Swapping side chains on a nanobody against an EthD domain

The target, an EthD domain-containing protein from Sordariomycetes: MSDPSKGHVRIDHEFAHDYLSYDAGVTLQPCVKASCYFRRKPGVSFDHFTKHWASVHADLTVAAPPFAQYNVLRYVQHHTSPAAKARLAKMGQQVLDFDGCSTLWFRNWDDYEQFFTAPDFSELVADGDLFMDTSSVTVYAGHDMIAFGKGHPGIDTSDGIAQPNTAEG

The starting nanobody: QVQLVESGGGLVQAGGSLRLSCAASGSTFIPIIMGWYRQAPGKERELVAAINLNDGNTYYADSVKGRFTISRDNAKNTVYLQMNSLKPEDTAVYYCAAYRINTWKLYWGQGTQVTVSS

The two are predicted to dock like this:
């Protein structure tokens, strides 16, 4: 008897890709990927929010002692815009109510926890309070399973996953 | 409502010592990190020392390493800054600060004046 409430239920599916089949197993990347979503601070223009985040805040983050000390492997800012949000809404998409997302990769959960609780992390919080709504910060974290694709084009082939990505594009 | 109450500031001669205290209060406020910033006249506020209240991990600015020691008394929700071998350059208003990750906000005390005379 097949009952998905009791555990995984295999179905009779003809896999087009062997590496995605039941017997291939699930390969999660070892790195912890953590995305922090936030809104622009009320009273701060979108132009200032975007530019401060991408320049001063980014520089402070990568230069901060805990960034190196706790082995942040990759730091990416995912920028949206009022125009991008409008395009998604026109398509009828449900759109996240955030203005930015910072994503960091760590070797493991210990590095993640130590980075965000480092005694001098407060320097980043203080700068963040100048341009983002700190009450809006929401975290989603876990591990990537790469179902398809190569490293991001035009970026160092080392993507923060244990070994350099050797797939060629 | 979060309140941070500093004490221990004052006037001291160079080479002397002071001990600052900061008590955190609030019905549900339990900070992860507490520490001390200072601001001298005409200067930007700078982080001096901080401590993770759970594991005791500490940070010190290079200018105070070996002279200042931060410590905690978790039963009293209090942190202390022992300042030894004080120099005129340590003259500033010292602010207690507290941080809890789930609020993503830094809370500030009112500040206490430290004056080191030559």
């Amino acid at each position: 008897m097949s009952d998905p409430s009791k555990g995984h239920v295999r179905i009779d599916h003809e896999f087009a890709h062997d590496y995605l089949s039941y017997d291939a197993g699930v390969t999660l990347q070892p790195c912890v990927k953590a995305s922090c979503y936030f809104r622009r601070k009320p009273g701060v223009s979108f132009d200032h929010f975007t530019k401060h985040w991408a320049s001063v805040h980014a520089d402070l983050t990568v230069a901060a002692p805990p960034f190196a000390q706790y082995n942040v492997l990759r730091y990416v800012q995912h920028h949206t815009s009022p125009a991008a949000k409008a395009r998604l809404a026109k398509m009828g998409q449900q759109v996240l109510d955030f203005d930015g997302c910072s994503t960091l990769w760590f070797r493991n959960w210990d590095d993640y926890e130590q980075f965000f609780t480092a005694p001098d992390f407060s320097e980043l919080v203080a700068d963040g309070d100048l341009f983002m709504d700190t009450s809006s910060v929401t975290v989603y974290a876990g591990h990537d399973m790469i179902a398809f694709g190569k490293g991001h084009p035009g970026i160092d082939t080392s993507d923060g996953i244990a070994q350099p990505n050797t797939a060629e594009g | 409502q979060v309140q941070l109450v500093e004490s221990g500031g004052g006037l001291v001669q160079a080479g002397g010592s002071l001990r600052l205290s900061c008590a955190a209060s609030g019905s549900t406020f339990i900070p992860i990190i507490m520490g001390w910033y200072r601001q001298a006249p005409g200067k930007e506020r700078e982080l001096v020392a901080a401590i993770n209240l759970n594991d005791g991990n500490t940070y010190y600015a290079d200018s105070v390493k070996g002279r200042f020691t931060i410590s905690r008394d978790n039963a009293k929700n209090t942190v202390y800054l022992q300042m030894n071998s004080l120099k005129p350059e340590d003259t500033a208003v010292y602010y207690c600060a507290a941080y809890r990750i789930n609020t993503w906000k830094l809370y500030w005390g009112q500040g206490t004046q430290v004056t080191v005379s030559s």

The site is mostly helical, centered on target F116 through A126 and flanked by Y70, T134 and V137. Numbering runs sequentially along each chain, without an antibody scheme. All structures and effects here are computed predictions, not measurements. Each round modifies the baseline, the best design so far, and swaps always name binder residues.

I33 rests on target T117 and P119, N52 hydrogen-bonds to T117, and Y59 lies against target D120. Is I33H/N52R/Y59E a predicted gain, loss or neutral change? A large loss, with no reliable pose. Arginine may crowd T117, and glutamate may repel D120.

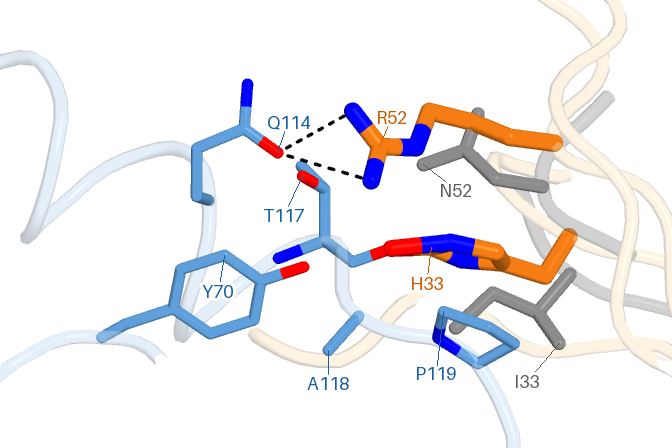
I33H and N52R near target T117 and P119, with old side chains gray, new ones orange and target residues blue. Here and below, any dashes link polar atoms that lie close in one sampled model; the text counts only contacts that most of the models share.

I32 contacts target T117, while T103 grazes target T134. What does I32F/T103I do to binding? It weakens predicted binding, and the placement becomes uncertain. The ring may be too bulky beside T117, though either swap could be responsible.

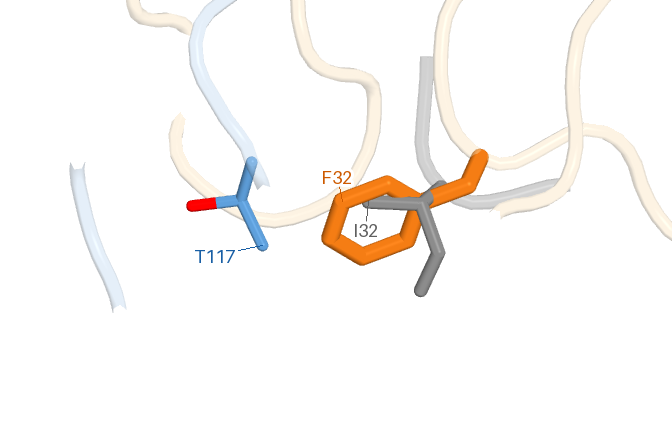
I32F beside target T117.

A50 sits against target P119, and L106 against target S122 and A126. What happens to binding in A50K/L106M? It likely drops sharply. No dependable complex emerges, perhaps because a long, charged lysine cannot fit where a methyl group meets proline.

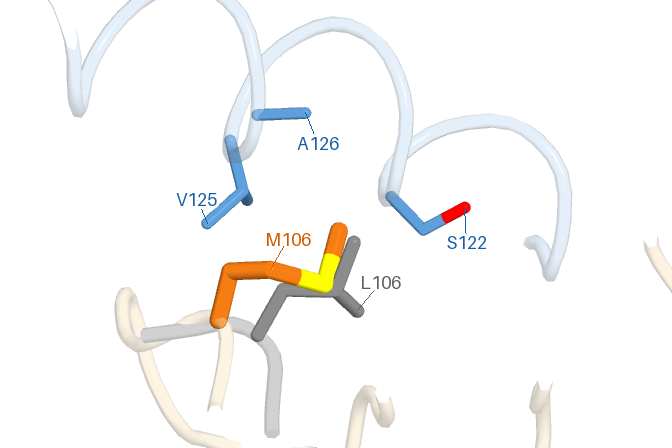
L106M with target S122, V125 and A126.

N57 hydrogen-bonds to target Y70 and touches P119, Y59 meets target D120, and T103 brushes target T134. Does N57H/Y59E/T103V weaken or strengthen the association? It weakens it greatly in the prediction, leaving the pose unresolved. Glutamate again would face an acid, and histidine may miss the bond to Y70.

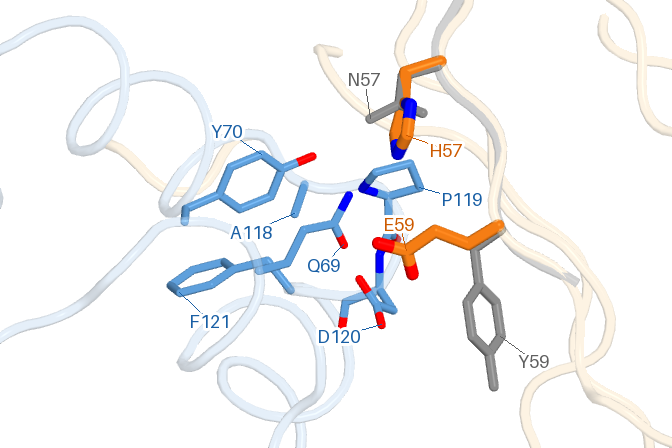
Y59E and N57H laid onto the baseline pose, near target Y70, P119 and D120.

N52 bonds to target T117, I101 contacts target F116, and L106 covers target S122 and A126. True or false: N52D/I101E/L106Q would cost binding. True, the expected loss is large, and no trustworthy pose remains. Charged or polar groups replace two hydrocarbon contacts, and aspartate lacks asparagine's hydrogen-bond donor.

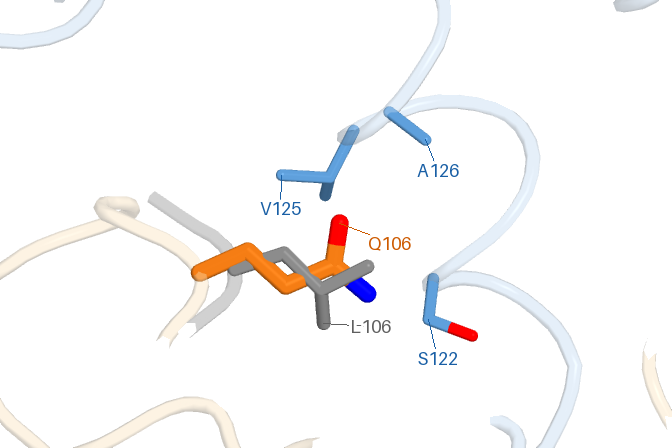
L106Q laid onto the baseline pose, by target S122, V125 and A126.

Y99 lies on target F121 and V125, and I101 on target F116. If Y99H/I101V were made, would binding suffer? Yes, predicted binding falls. H99 keeps both partners, V101 shifts to target T117, and binder W104 trades target F116 for V125 and M132. Histidine may be too polar for this greasy patch.

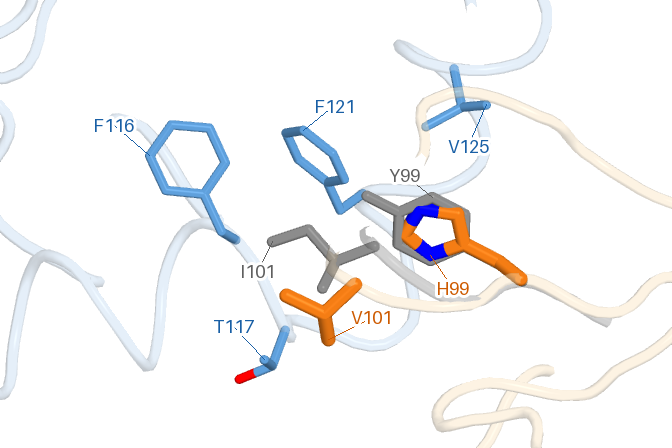
Y99H and I101V among target F116, T117, F121 and V125.

I30 and P31, in CDR1, have no lasting target contact. Does I30G/P31I count as gain, loss or neutral? A predicted gain, and it becomes the baseline. Neither new residue engages the target, but binder W104 adds target V125 and M132 while I101 loosens from F116. Adding glycine and removing proline may let the loop relax, an indirect effect the contacts cannot confirm.

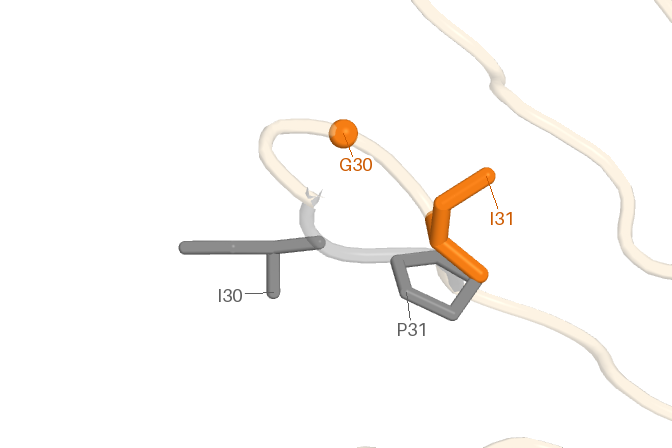
I30G and P31I, with the old binder laid onto the new pose and no target residue close enough to draw.

I33 touches target T117 and P119, and L106 now spans target S122, V125 and A126. What does I33V/L106P do to binding? It weakens modelled binding severely, with no convincing pose. Both swaps shorten contacting side chains, and proline may distort CDR3.

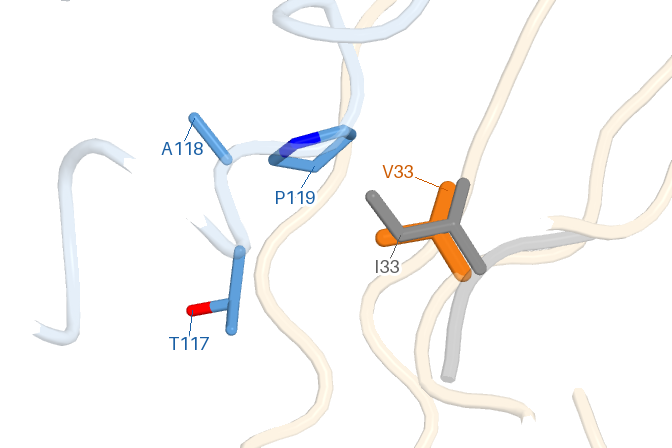
I33V by target T117, A118 and P119.

I33 and Y59 both meet target P119, while T103 skims target T134 and S135. What happens to binding in I33N/Y59N/T103N? It likely plunges, and the binder's position is unclear. Small polar amides probably make poor cover for the proline ring.

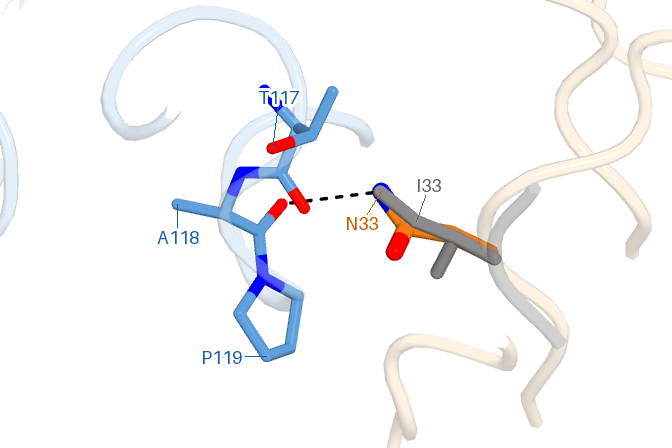
I33N near target T117, A118 and P119.

Y99 contacts target F121 and V125, and T103 lies at the rim. W104 nestles among target F116, F121, V125, M132, T134 and V137. Does Y99R/T103S/W104F weaken or strengthen the association? It is predicted to weaken it drastically, without a settled pose. A smaller ring and a new charge plausibly undermine this hydrophobic cluster.

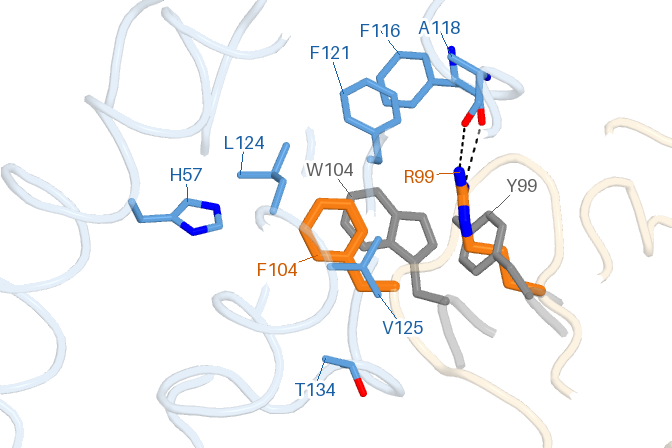
W104F and Y99R with target F116, F121, V125 and T134.

Y59 covers target P119 and D120, I101 grazes target F116 and T117, and L106 meets target S122, V125 and A126. True or false: Y59L/I101F/L106P would cost binding. True, the computed loss is heavy and the pose uncertain. Proline at 106 is again a suspect, as is losing tyrosine's flat ring.

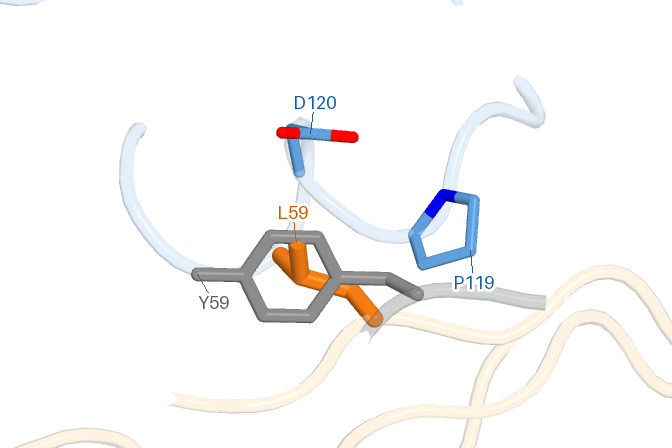
Y59L beside target P119 and D120.

Y59 rests on target P119 and D120, and T103 only just reaches target T134 and S135. If Y59W/T103F were made, would binding suffer? Yes, substantially, by prediction. Yet W59 keeps both partners and adds a hydrogen bond to D120, while F103 stays peripheral. These contacts do not explain the loss.

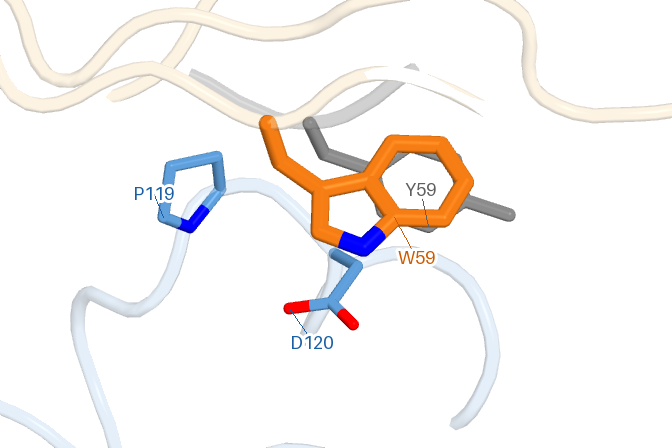
Y59W against target P119 and D120.

I33 lies against target T117 and P119, and T58 brushes P119. Is I33Y/T58Y gain, loss or neutral? A large predicted loss, with no credible placement. Two added rings may overcrowd the surface around P119.

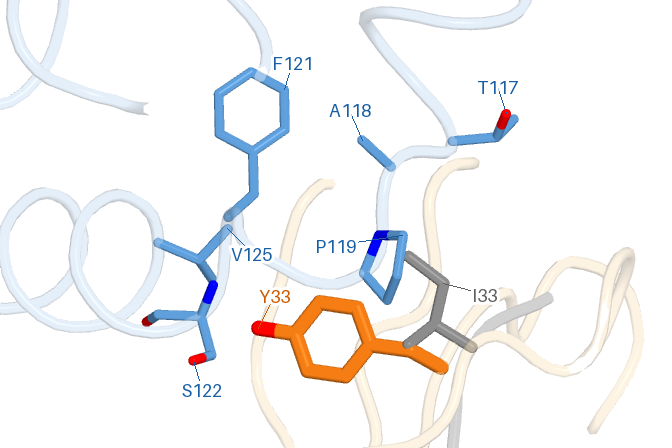
I33Y with target T117, P119, F121 and S122.

I33 contacts target T117 and P119, and Y59 contacts target P119 and D120. What does I33V/Y59I do to binding? It weakens predicted binding. Both new residues keep only P119, and binder W104 loses target V125. The shorter side chains apparently cannot span the same surface.

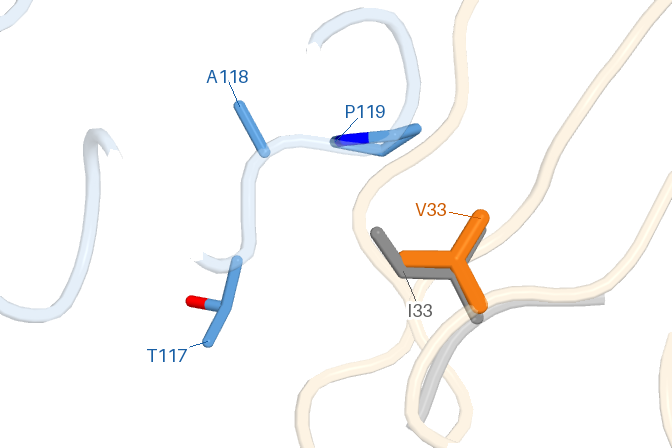
I33V next to target T117, A118 and P119.

I32 touches target T117, Y99 lies on target F121 and V125, and T103 skims target T134 and S135. What happens to binding in I32V/Y99F/T103L? It likely rises, and all three swaps join the baseline. Each keeps its partners, although binder W104 loses target M132. Dropping the hydroxyl at 99 may suit the nonpolar patch, consistent with the histidine and arginine results, but no swap is isolated.

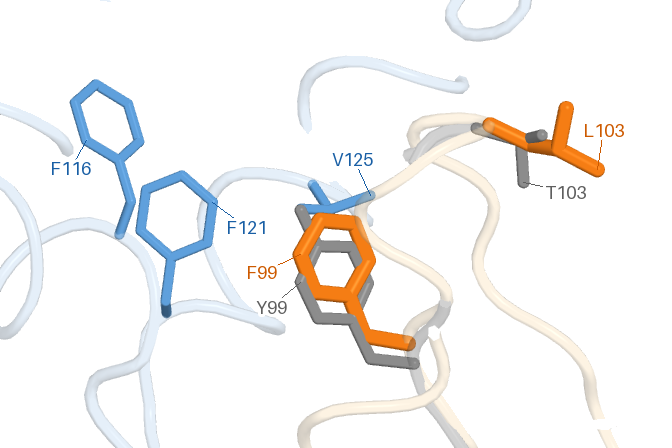
Y99F and T103L, with target F116, F121 and V125.

L53 and R100 make no persistent target contact, and I101 grazes target F116 and T117. Does L53P/R100Q/I101L weaken or strengthen the association? It strengthens it in the prediction and becomes the baseline. P53 and Q100 stay off the target, L101 remains marginal, and binder N52 loses its bond to the side chain of target T117. The contacts leave the gain unexplained, though loop shape may contribute.

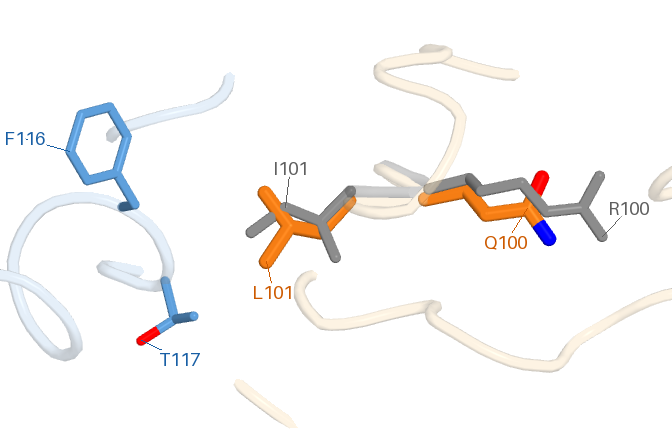
I101L and R100Q near target F116 and T117.

I33 now meets target T117, A118, P119 and S122, A50 touches P119, and Y59 touches target D120. True or false: I33F/A50V/Y59H would cost binding. True, predicted binding falls steeply. F33 leaves T117 and A118 for target F121 and V125, V50 adds S122, and H59 adds P119. Binder Y37 loses its hydrogen bond to target E123, and binder L47 loses D120. The extra bulk seems to shift the helix against the framework.

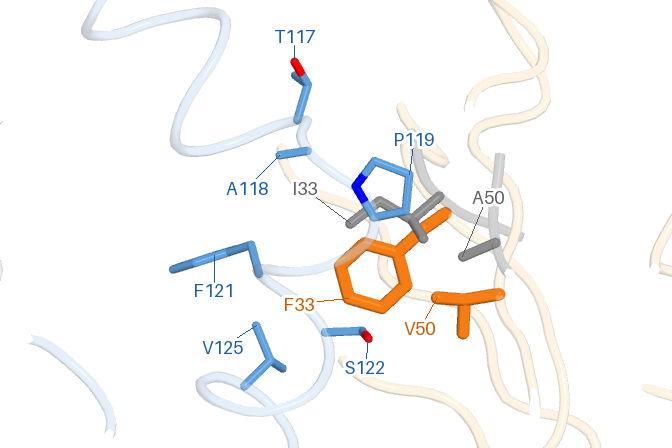
I33F and A50V among target T117, P119, F121, S122 and V125.

The best design carries I30G/P31I/I32V/L53P/Y99F/R100Q/I101L/T103L. It has a confidently modelled interface and is predicted to bind far better than the start: QVQLVESGGGLVQAGGSLRLSCAASGSTFGIVIMGWYRQAPGKERELVAAINPNDGNTYYADSVKGRFTISRDNAKNTVYLQMNSLKPEDTAVYYCAAFQLNLWKLYWGQGTQVTVSS

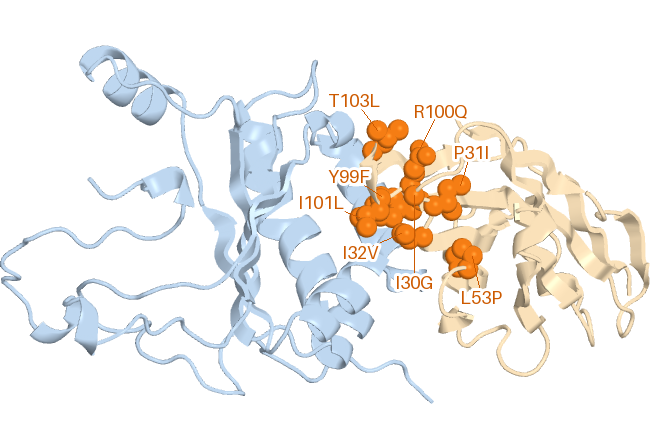
The whole final complex, target pale blue and binder pale orange, with side chains changed from the start as orange spheres.

The predictions favor a hydrophobic CDR3, with W104 among target F116, F121, T134 and V137, a nonpolar ring at 99 on target F121 and V125, and L106 on target V125 and A126. Around target T117 and P119, they favor compact aliphatic residues: V32, I33 and A50. Y59 is best kept against target D120, and every variant altering 33, 59 or 106 fares worse, though always with other swaps present. The polar anchors to preserve on the binder are N52 to the target's T117 backbone, N57 to its Y70, and Y37 to its S122 and E123.

The predicted gains come from conservative swaps and from loop positions with little or no target contact. The things to avoid appear to be extra bulk near target P119, an acid facing target D120, polar groups on the hydrophobic patch, and proline at binder position 106.